# An antibody Fv against a DUF503 protein

The starting design is an antibody Fv modeled against a DUF503 domain-containing protein from Desulfonauticus. All structures here are computed, and every binding effect is a prediction drawn from them.

Target: MLIGVLKIKFKLHAVFSLKEKRKIAQSLKQKIKNKYNIAIAEVNHQDSLDFLEFGIVTISNKMNQIESILKKVQNYIEAMSSEEIIEIHTDFFGY

Starting design: VH: QVQLVQSGAEVKKPGASVKVSCKASGYNFSIHGIHWVRQAPGQRPEWMGWIGSTPDSTKYSQKFQDRVNLTRDTSASTVFMELINLRFEDTAIYYCIRHGYPNPWGQGTLVTVSS VL: EIVLTQSPLSLPVTLGQPASISCRSSQDLLLFGVFSYLNWFQQRPGQSPRRLIYKASFRDSGVPDRFSGSGSGTDFTLRISRVEAEDIGVYYCMQSKELPYTFGQGTRLEIK

Predicted structure:
Amino acid sequence: MLIGVLKIKFKLHAVFSLKEKRKIAQSLKQKIKNKYNIAIAEVNHQDSLDFLEFGIVTISNKMNQIESILKKVQNYIEAMSSEEIIEIHTDFFGY
Amino acid sequence: QVQLVQSGAEVKKPGASVKVSCKASGYNFSIHGIHWVRQAPGQRPEWMGWIGSTPDSTKYSQKFQDRVNLTRDTSASTVFMELINLRFEDTAIYYCIRHGYPNPWGQGTLVTVSS
Amino acid sequence: EIVLTQSPLSLPVTLGQPASISCRSSQDLLLFGVFSYLNWFQQRPGQSPRRLIYKASFRDSGVPDRFSGSGSGTDFTLRISRVEAEDIGVYYCMQSKELPYTFGQGTRLEIK
């Protein structure tokens, strides 16, 4: 079994409350989950108004399928996101 | 400093093609996409397309999709816009843009199509 | 695609007086229930456009405080509290809610 991980960190601008941040985070998570068969969570910076970081995982028995879906997810986030992305990290490992 | 530097002005004949380069510096090019916009004399800017952080990640305006091709060379931190089958109305200044914070525009590349 | 309509298209002003430019969107520009993704750009003669305002009302870095943006949803306004000679040029609204990004027709600001 192979596991793929995609981490994406945003720099947020003009966010002045955690309530506003939660609305942004929930909207983005829902859009990604609706389009792709992946698991997604906020994995860091929960109390920050300046940063939002998602972790995304998927599993398959074929590396090329994992690479393909994570590339599509990343491209989708880049194209539809109105917030600034400042870090992207991918990793793959066996289980 | 985030900076986008474009190739120089070009004069082309109708039916030819042009390829404009846009070299990025001062940020992590591998994670940011680049938009392309043109502005004909006296007209509003017109969005042409976008290329993301990977070579396969492109979106094109319906108006240009049959004539524009966006490519990237990540090792050179450079994006290219190619426009084929040039017409007189393609005379414009072409800009590359990193939309974000900051919002840098390239200095522009004048493409003149004349016979 | 989202259409932006600016008014006026030509705006002659006297130095030191206020100026106001309107932009109307064919669709609501609110995203996440938080921000309207409407931007204002200034293009001085012979120069690349420069962003003045993002998210309807926030000044970009280095923009003088005489520029302000307001509005939400579909109707937006750029205000210059006291026009200076360096403010001559064309002003565009631009939406960044969704691709394709679209611009208004522009408003040419000229000194009387």

H: and L: mark heavy- and light-chain residues, numbered sequentially along each chain; target residues have no prefix. CDR-H2 lies along the helix spanning Lys71 to Ala79, and CDR-H1 meets the strand around Ile86. The light chain covers the His13 loop and the Ile24 helix, while both chains reach the Ser82 loop.

## The CDR-L1 and CDR-H2 side chains

The first variant is L:Leu31Tyr + L:Tyr54Phe. The leucine grazes Lys31 and Ser82, and the framework tyrosine packs on His13. The predicted hold on the target is looser. L:Tyr31 packs on Lys31 and hydrogen-bonds to the Met80 backbone, while L:Phe54 retains His13, so the contacts do not explain the decline.

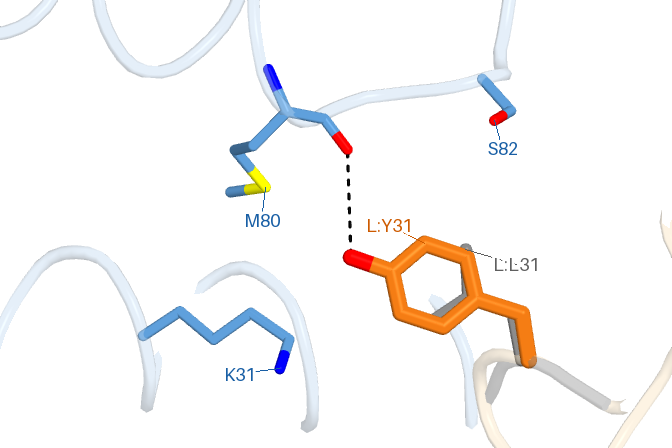
L:Leu31Tyr near Lys31, Met80 and Ser82, with the old side chain gray, the new one orange and target residues blue. In every panel, a dashed line is a polar contact in that particular model; only those that persist from model to model count as bonds in the text.

H:Gly33Pro + H:Ser53Thr changes a glycine without steady contact and a serine hydrogen-bonded to Gln74 and Glu78. Neither this variant nor the running best is clearly the better predicted binder, so the starting design stays. Proline only brushes Glu78. Threonine adds packing there and keeps the bonds, probably because it preserves the hydroxyl.

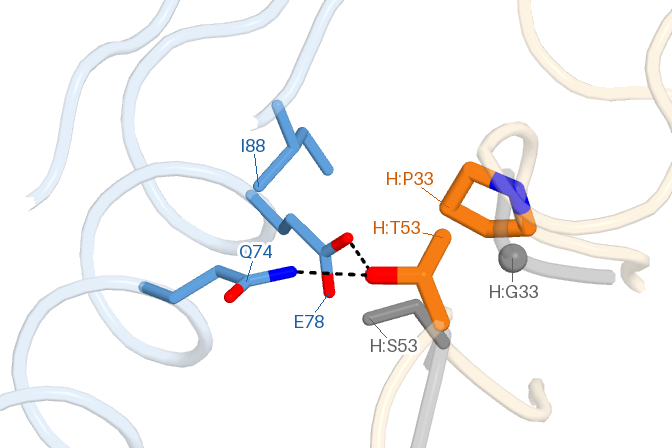
H:Gly33Pro + H:Ser53Thr with Gln74, Glu78 and Ile88.

## Charged pairs and aromatic contacts

In H:Asp56Tyr + L:Lys55Asn, the aspartate being replaced forms a salt bridge with Lys71; the lysine forms one with Glu83 and bonds to the His13 backbone. The prediction is a large setback, with no reliable placement on the target. Removing two complementary charges is a plausible cause.

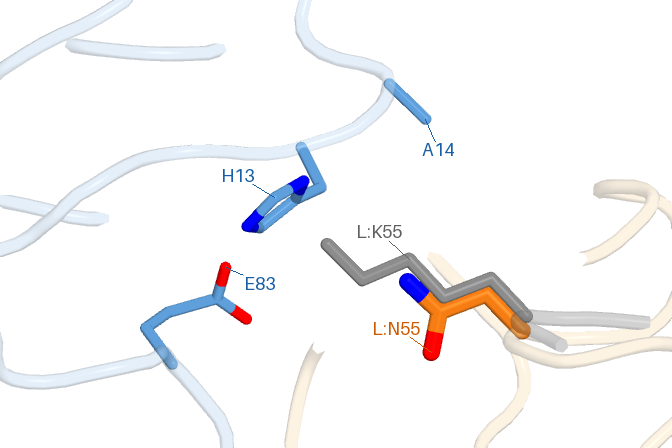
L:Lys55Asn near His13, Ala14 and Glu83, with the variant laid onto the earlier design's pose.

H:Tyr101Phe + L:Phe32Pro alters rings that rest on His13 and Glu84, and on Ile24, Ser27 and Leu28, respectively. This binder is predicted to underperform the running best. H:Phe101 keeps both partners, but L:Pro32 merely grazes Lys23, and neighboring L:Phe35 loses Ala14 and Val15. Proline likely covers the hydrophobic patch poorly and may reshape the loop.

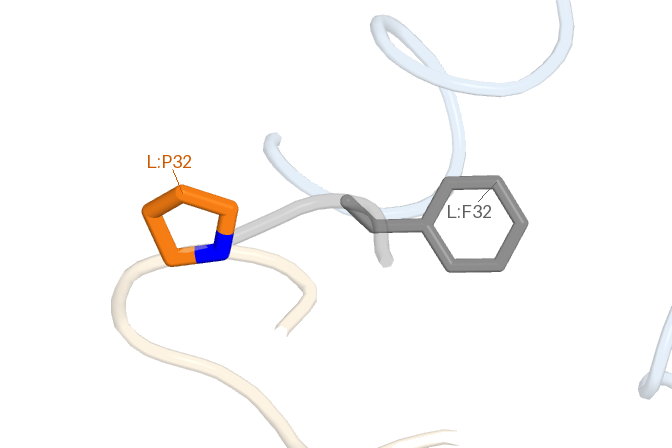
L:Phe32Pro, with the old binder laid onto the new pose and no target residue close enough to draw.

H:Asp56Arg + L:Leu99Tyr replaces the partner of Lys71 and a leucine just touching Ala79. The variant is a far worse predicted binder, and its pose is uncertain. Arginine could repel Lys71, and tyrosine may not fit in CDR-L3.

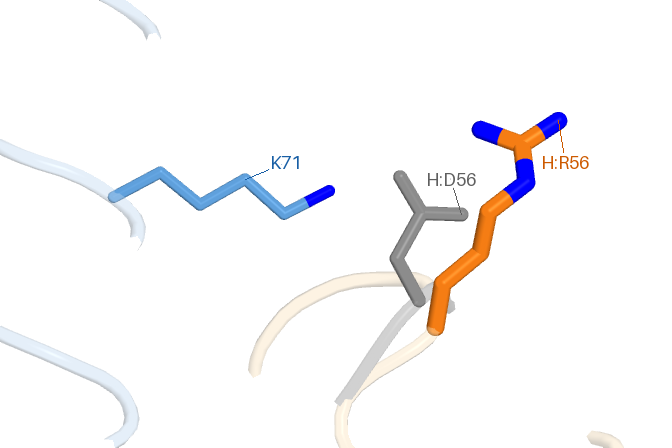
H:Asp56Arg beside Lys71.

Next comes L:Val34Gly + L:Phe35Trp, where valine lies against Glu20 and Lys23, and phenylalanine against Ala14 and Val15. The predicted hold is much looser, and no dependable pose emerges. Glycine may sacrifice packing and loop rigidity, while tryptophan may demand too much room.

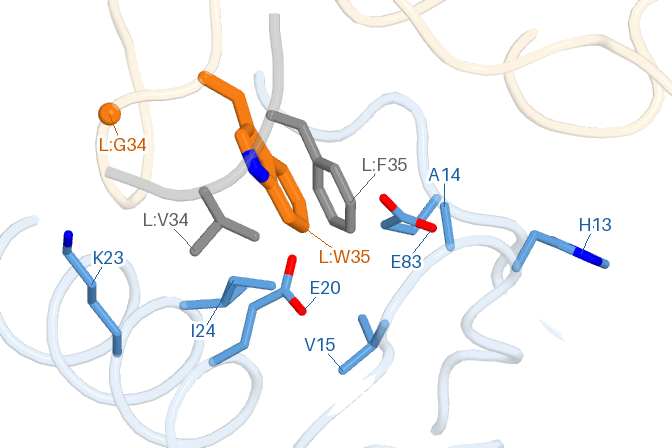
L:Val34Gly + L:Phe35Trp among His13, Ala14, Val15, Glu20, Lys23, Ile24 and Glu83.

L:Tyr54Lys + L:Leu99Tyr revisits the ring on His13 and the leucine near Ala79. Of the two designs, the running best is by far the better predicted binder. The variant cannot be placed confidently. Both variants with L:Tyr99 fare this way, which casts suspicion on its bulk, though losing the ring beside His13 could also matter.

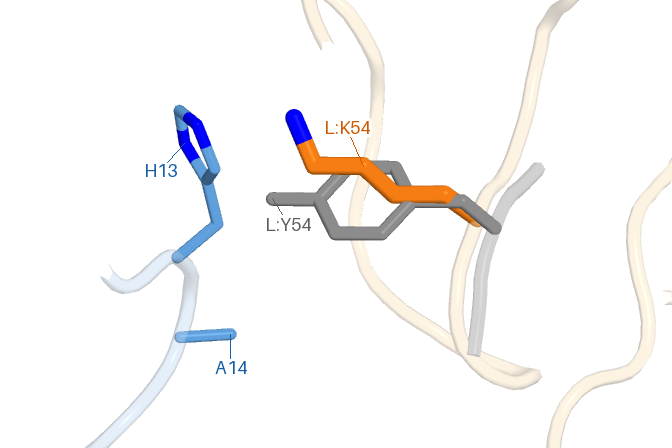
L:Tyr54Lys beside His13 and Ala14.

H:Asp56Thr + L:Phe35Ile changes the residues facing Lys71 and the Ala14–Val15 pair. The computed result is a major setback, again without a trustworthy pose. Threonine cannot form the salt bridge, and branched isoleucine may be a poor substitute for a flat ring.

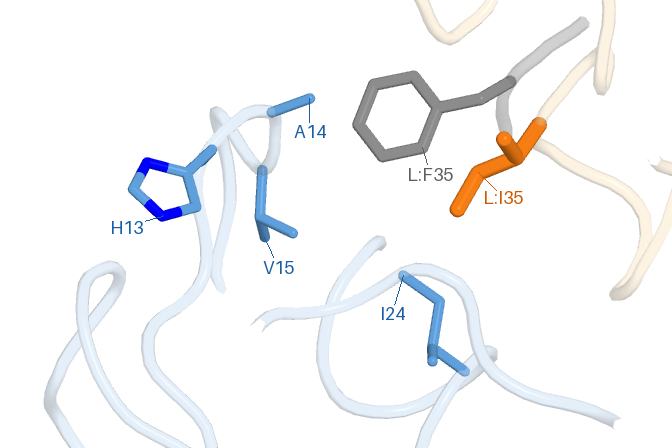
L:Phe35Ile near His13, Ala14, Val15 and Ile24.

## The Ile86 strand, the Ser82 loop and the Asn75 helix

H:Ile31Val + L:Ser96Asn alters an isoleucine packed on Ile86 and Ile88 and a serine whose backbone bonds to Ser82. This binder is predicted to outperform the running best and takes its place. Valine keeps both partners and adds Ile85. Asparagine retains the backbone bond and adds packing and a side-chain bond to Ser82, which H:His99 now also touches. The longer amide may reach this loop better, though either mutation could be responsible.

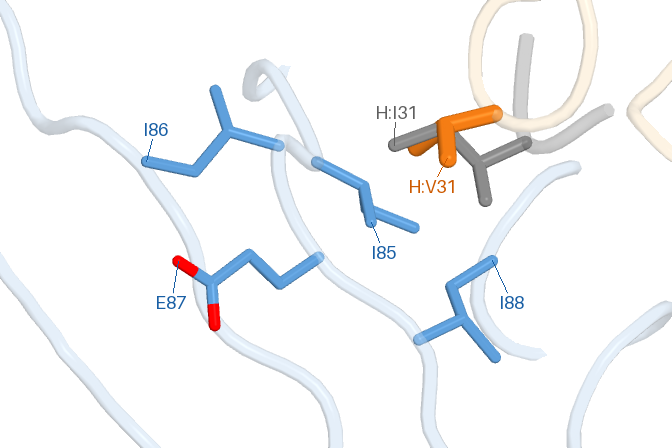
H:Ile31Val with Ile85, Ile86, Glu87 and Ile88.

In H:Asp56Glu + H:Tyr101Asp, the original residues pair with Lys71 and contact His13 and Glu84, respectively. The variant is predicted to bind about as well as the running best and is not kept. H:Glu56 maintains the salt bridge, suggesting that charge matters more than length. H:Asp101 keeps His13 but loses Glu84, perhaps offset by new backbone contacts from H:His32 to Ile85 and H:His99 to Ser81.

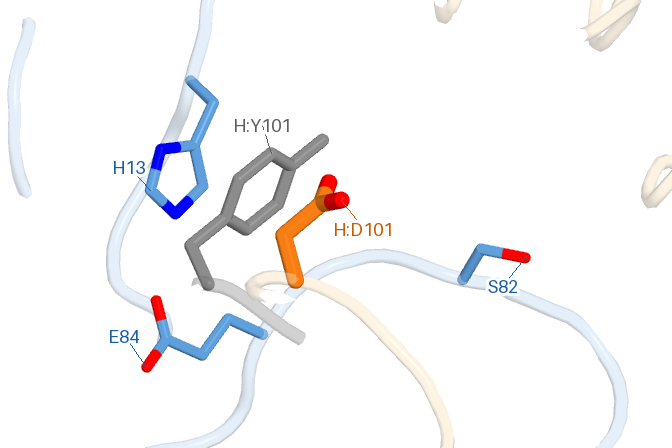
H:Tyr101Asp near His13, Ser82 and Glu84.

H:Thr54Asn + L:Phe58Tyr changes a threonine bonded to Asn75 and a ring packed on Ala14 and Phe16. The predicted hold is tighter, making this the running best. Asparagine keeps the bond and also packs on Lys71, while tyrosine preserves the ring's contacts. The amide's extra reach may help, but its effect is not isolated.

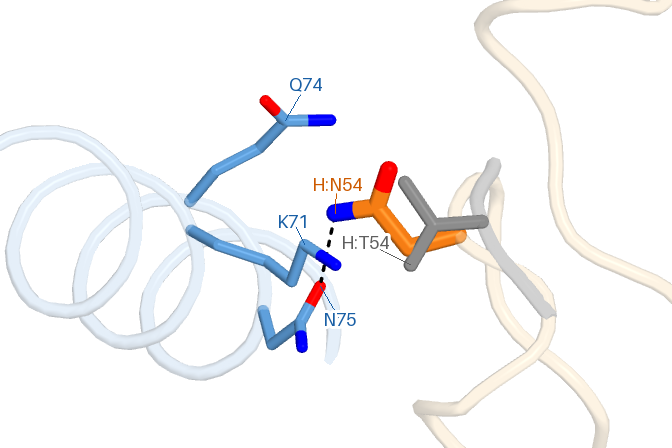
H:Thr54Asn with Lys71, Gln74 and Asn75.

## The heavy-chain loops and the His13 loop

H:Gly52Tyr + H:His99Tyr replaces a glycine skimming Glu78 and a histidine that here bonds to the Glu78 and Ser81 backbones. The running best is the better predicted binder. H:Tyr52 reaches Ile85 and Ile88, but H:Tyr99 finds no steady partner, and CDR-H2 loses its Lys71 salt bridge and contacts with Asn75. The added bulk probably displaces that loop.

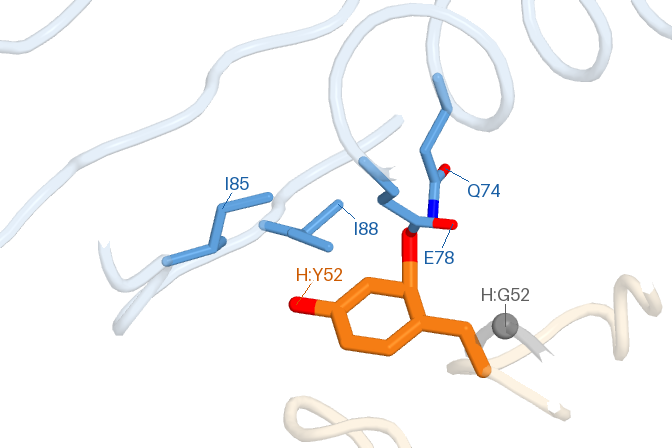
H:Gly52Tyr among Gln74, Glu78, Ile85 and Ile88.

H:Ser57Asn + H:Tyr101His alters residues resting on Asn75 and His13, respectively. The prediction is an improvement, and both mutations carry forward. Each keeps its packing: H:Asn57 adds a bond to the Asn75 backbone, while H:His101 bonds to His13 and, through its own backbone, to Glu84. Both polar groups seem well placed, and their contributions cannot be separated.

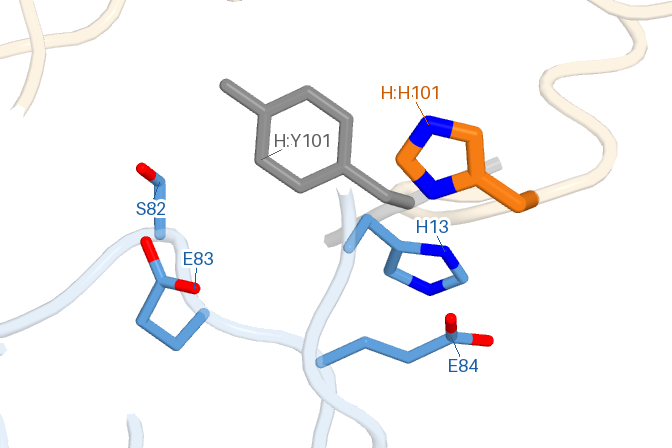
H:Tyr101His with His13, Ser82, Glu83 and Glu84.

H:Val31Trp + H:Asp56His changes the valine on Ile86 and Ile88 and the aspartate, which now bonds to Asn75 as well as Lys71. This binder is predicted to fall far short of the running best. Tryptophan adds Glu87, but H:His56 has no steady contact, and CDR-H3 loses bonds to Ser82 and Glu84. Losing the acid is a likely cause, as in earlier variants, though tryptophan may also shift the fit.

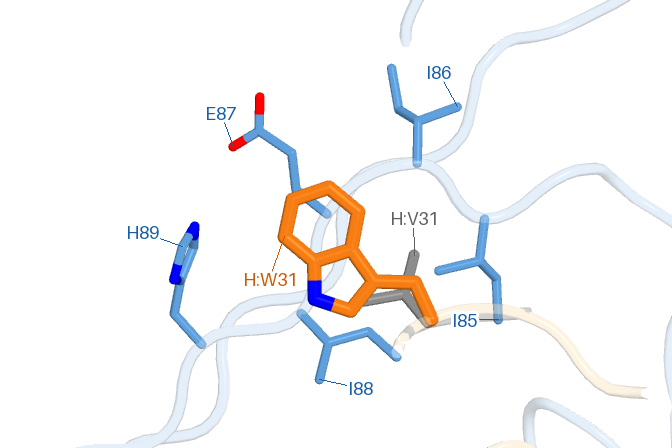
H:Val31Trp along Ile85, Ile86, Glu87, Ile88 and His89.

L:Tyr58Trp + L:Asn96Ser enlarges the ring on Ala14 and Phe16 and reverts the asparagine bonded to Ser82. The variant is a worse predicted binder than the running best. Tryptophan keeps both partners, whereas serine scarcely reaches Ser82, and H:His99 also loses that residue. This supports a role for the asparagine without clearing the tryptophan.

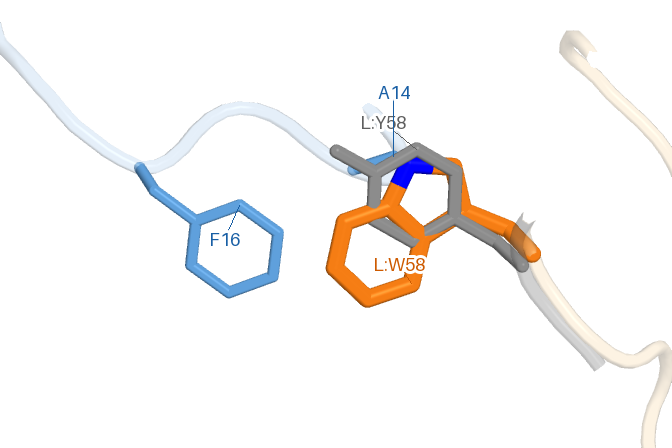
L:Tyr58Trp against Ala14 and Phe16.

## The whole interface

The best design carries H:Ile31Val + H:Thr54Asn + H:Ser57Asn + H:Tyr101His + L:Phe58Tyr + L:Ser96Asn. It has a confidently modeled interface and is predicted to bind far better than the starting design.

Final design: VH: QVQLVQSGAEVKKPGASVKVSCKASGYNFSVHGIHWVRQAPGQRPEWMGWIGSNPDNTKYSQKFQDRVNLTRDTSASTVFMELINLRFEDTAIYYCIRHGHPNPWGQGTLVTVSS VL: EIVLTQSPLSLPVTLGQPASISCRSSQDLLLFGVFSYLNWFQQRPGQSPRRLIYKASYRDSGVPDRFSGSGSGTDFTLRISRVEAEDIGVYYCMQNKELPYTFGQGTRLEIK

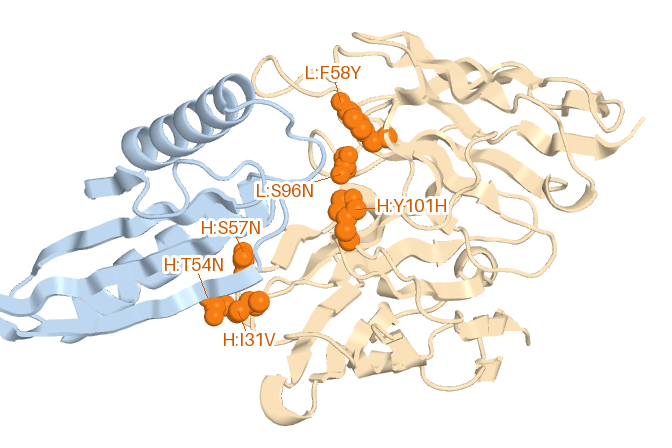
The final complex, with the target pale blue, the binder pale orange and side chains that differ from the start as orange spheres.

Since all mutations come in pairs, preferences at single positions remain inferences. The predictions favor complementary charges: Asp or Glu at H:56 facing Lys71, and L:Lys55 facing Glu83, with the unchanged H:Arg98 pairing with Glu84. They favor hydrogen-bonding side chains along the helix and loops: a hydroxyl at H:53 for Gln74 and Glu78, asparagines at H:54 and H:57 for Asn75, L:Asn96 and H:His99 for Ser82, and H:His101 for His13.

The favored packing uses valine at H:31 on the strand, phenylalanines at L:32 and L:35 around Ile24, and tyrosines at L:54 and L:58 along the His13 loop. The predictions argue against losing the acid at H:56, stripping side-chain packing from CDR-L1, and putting large rings at H:31, H:52 or L:99.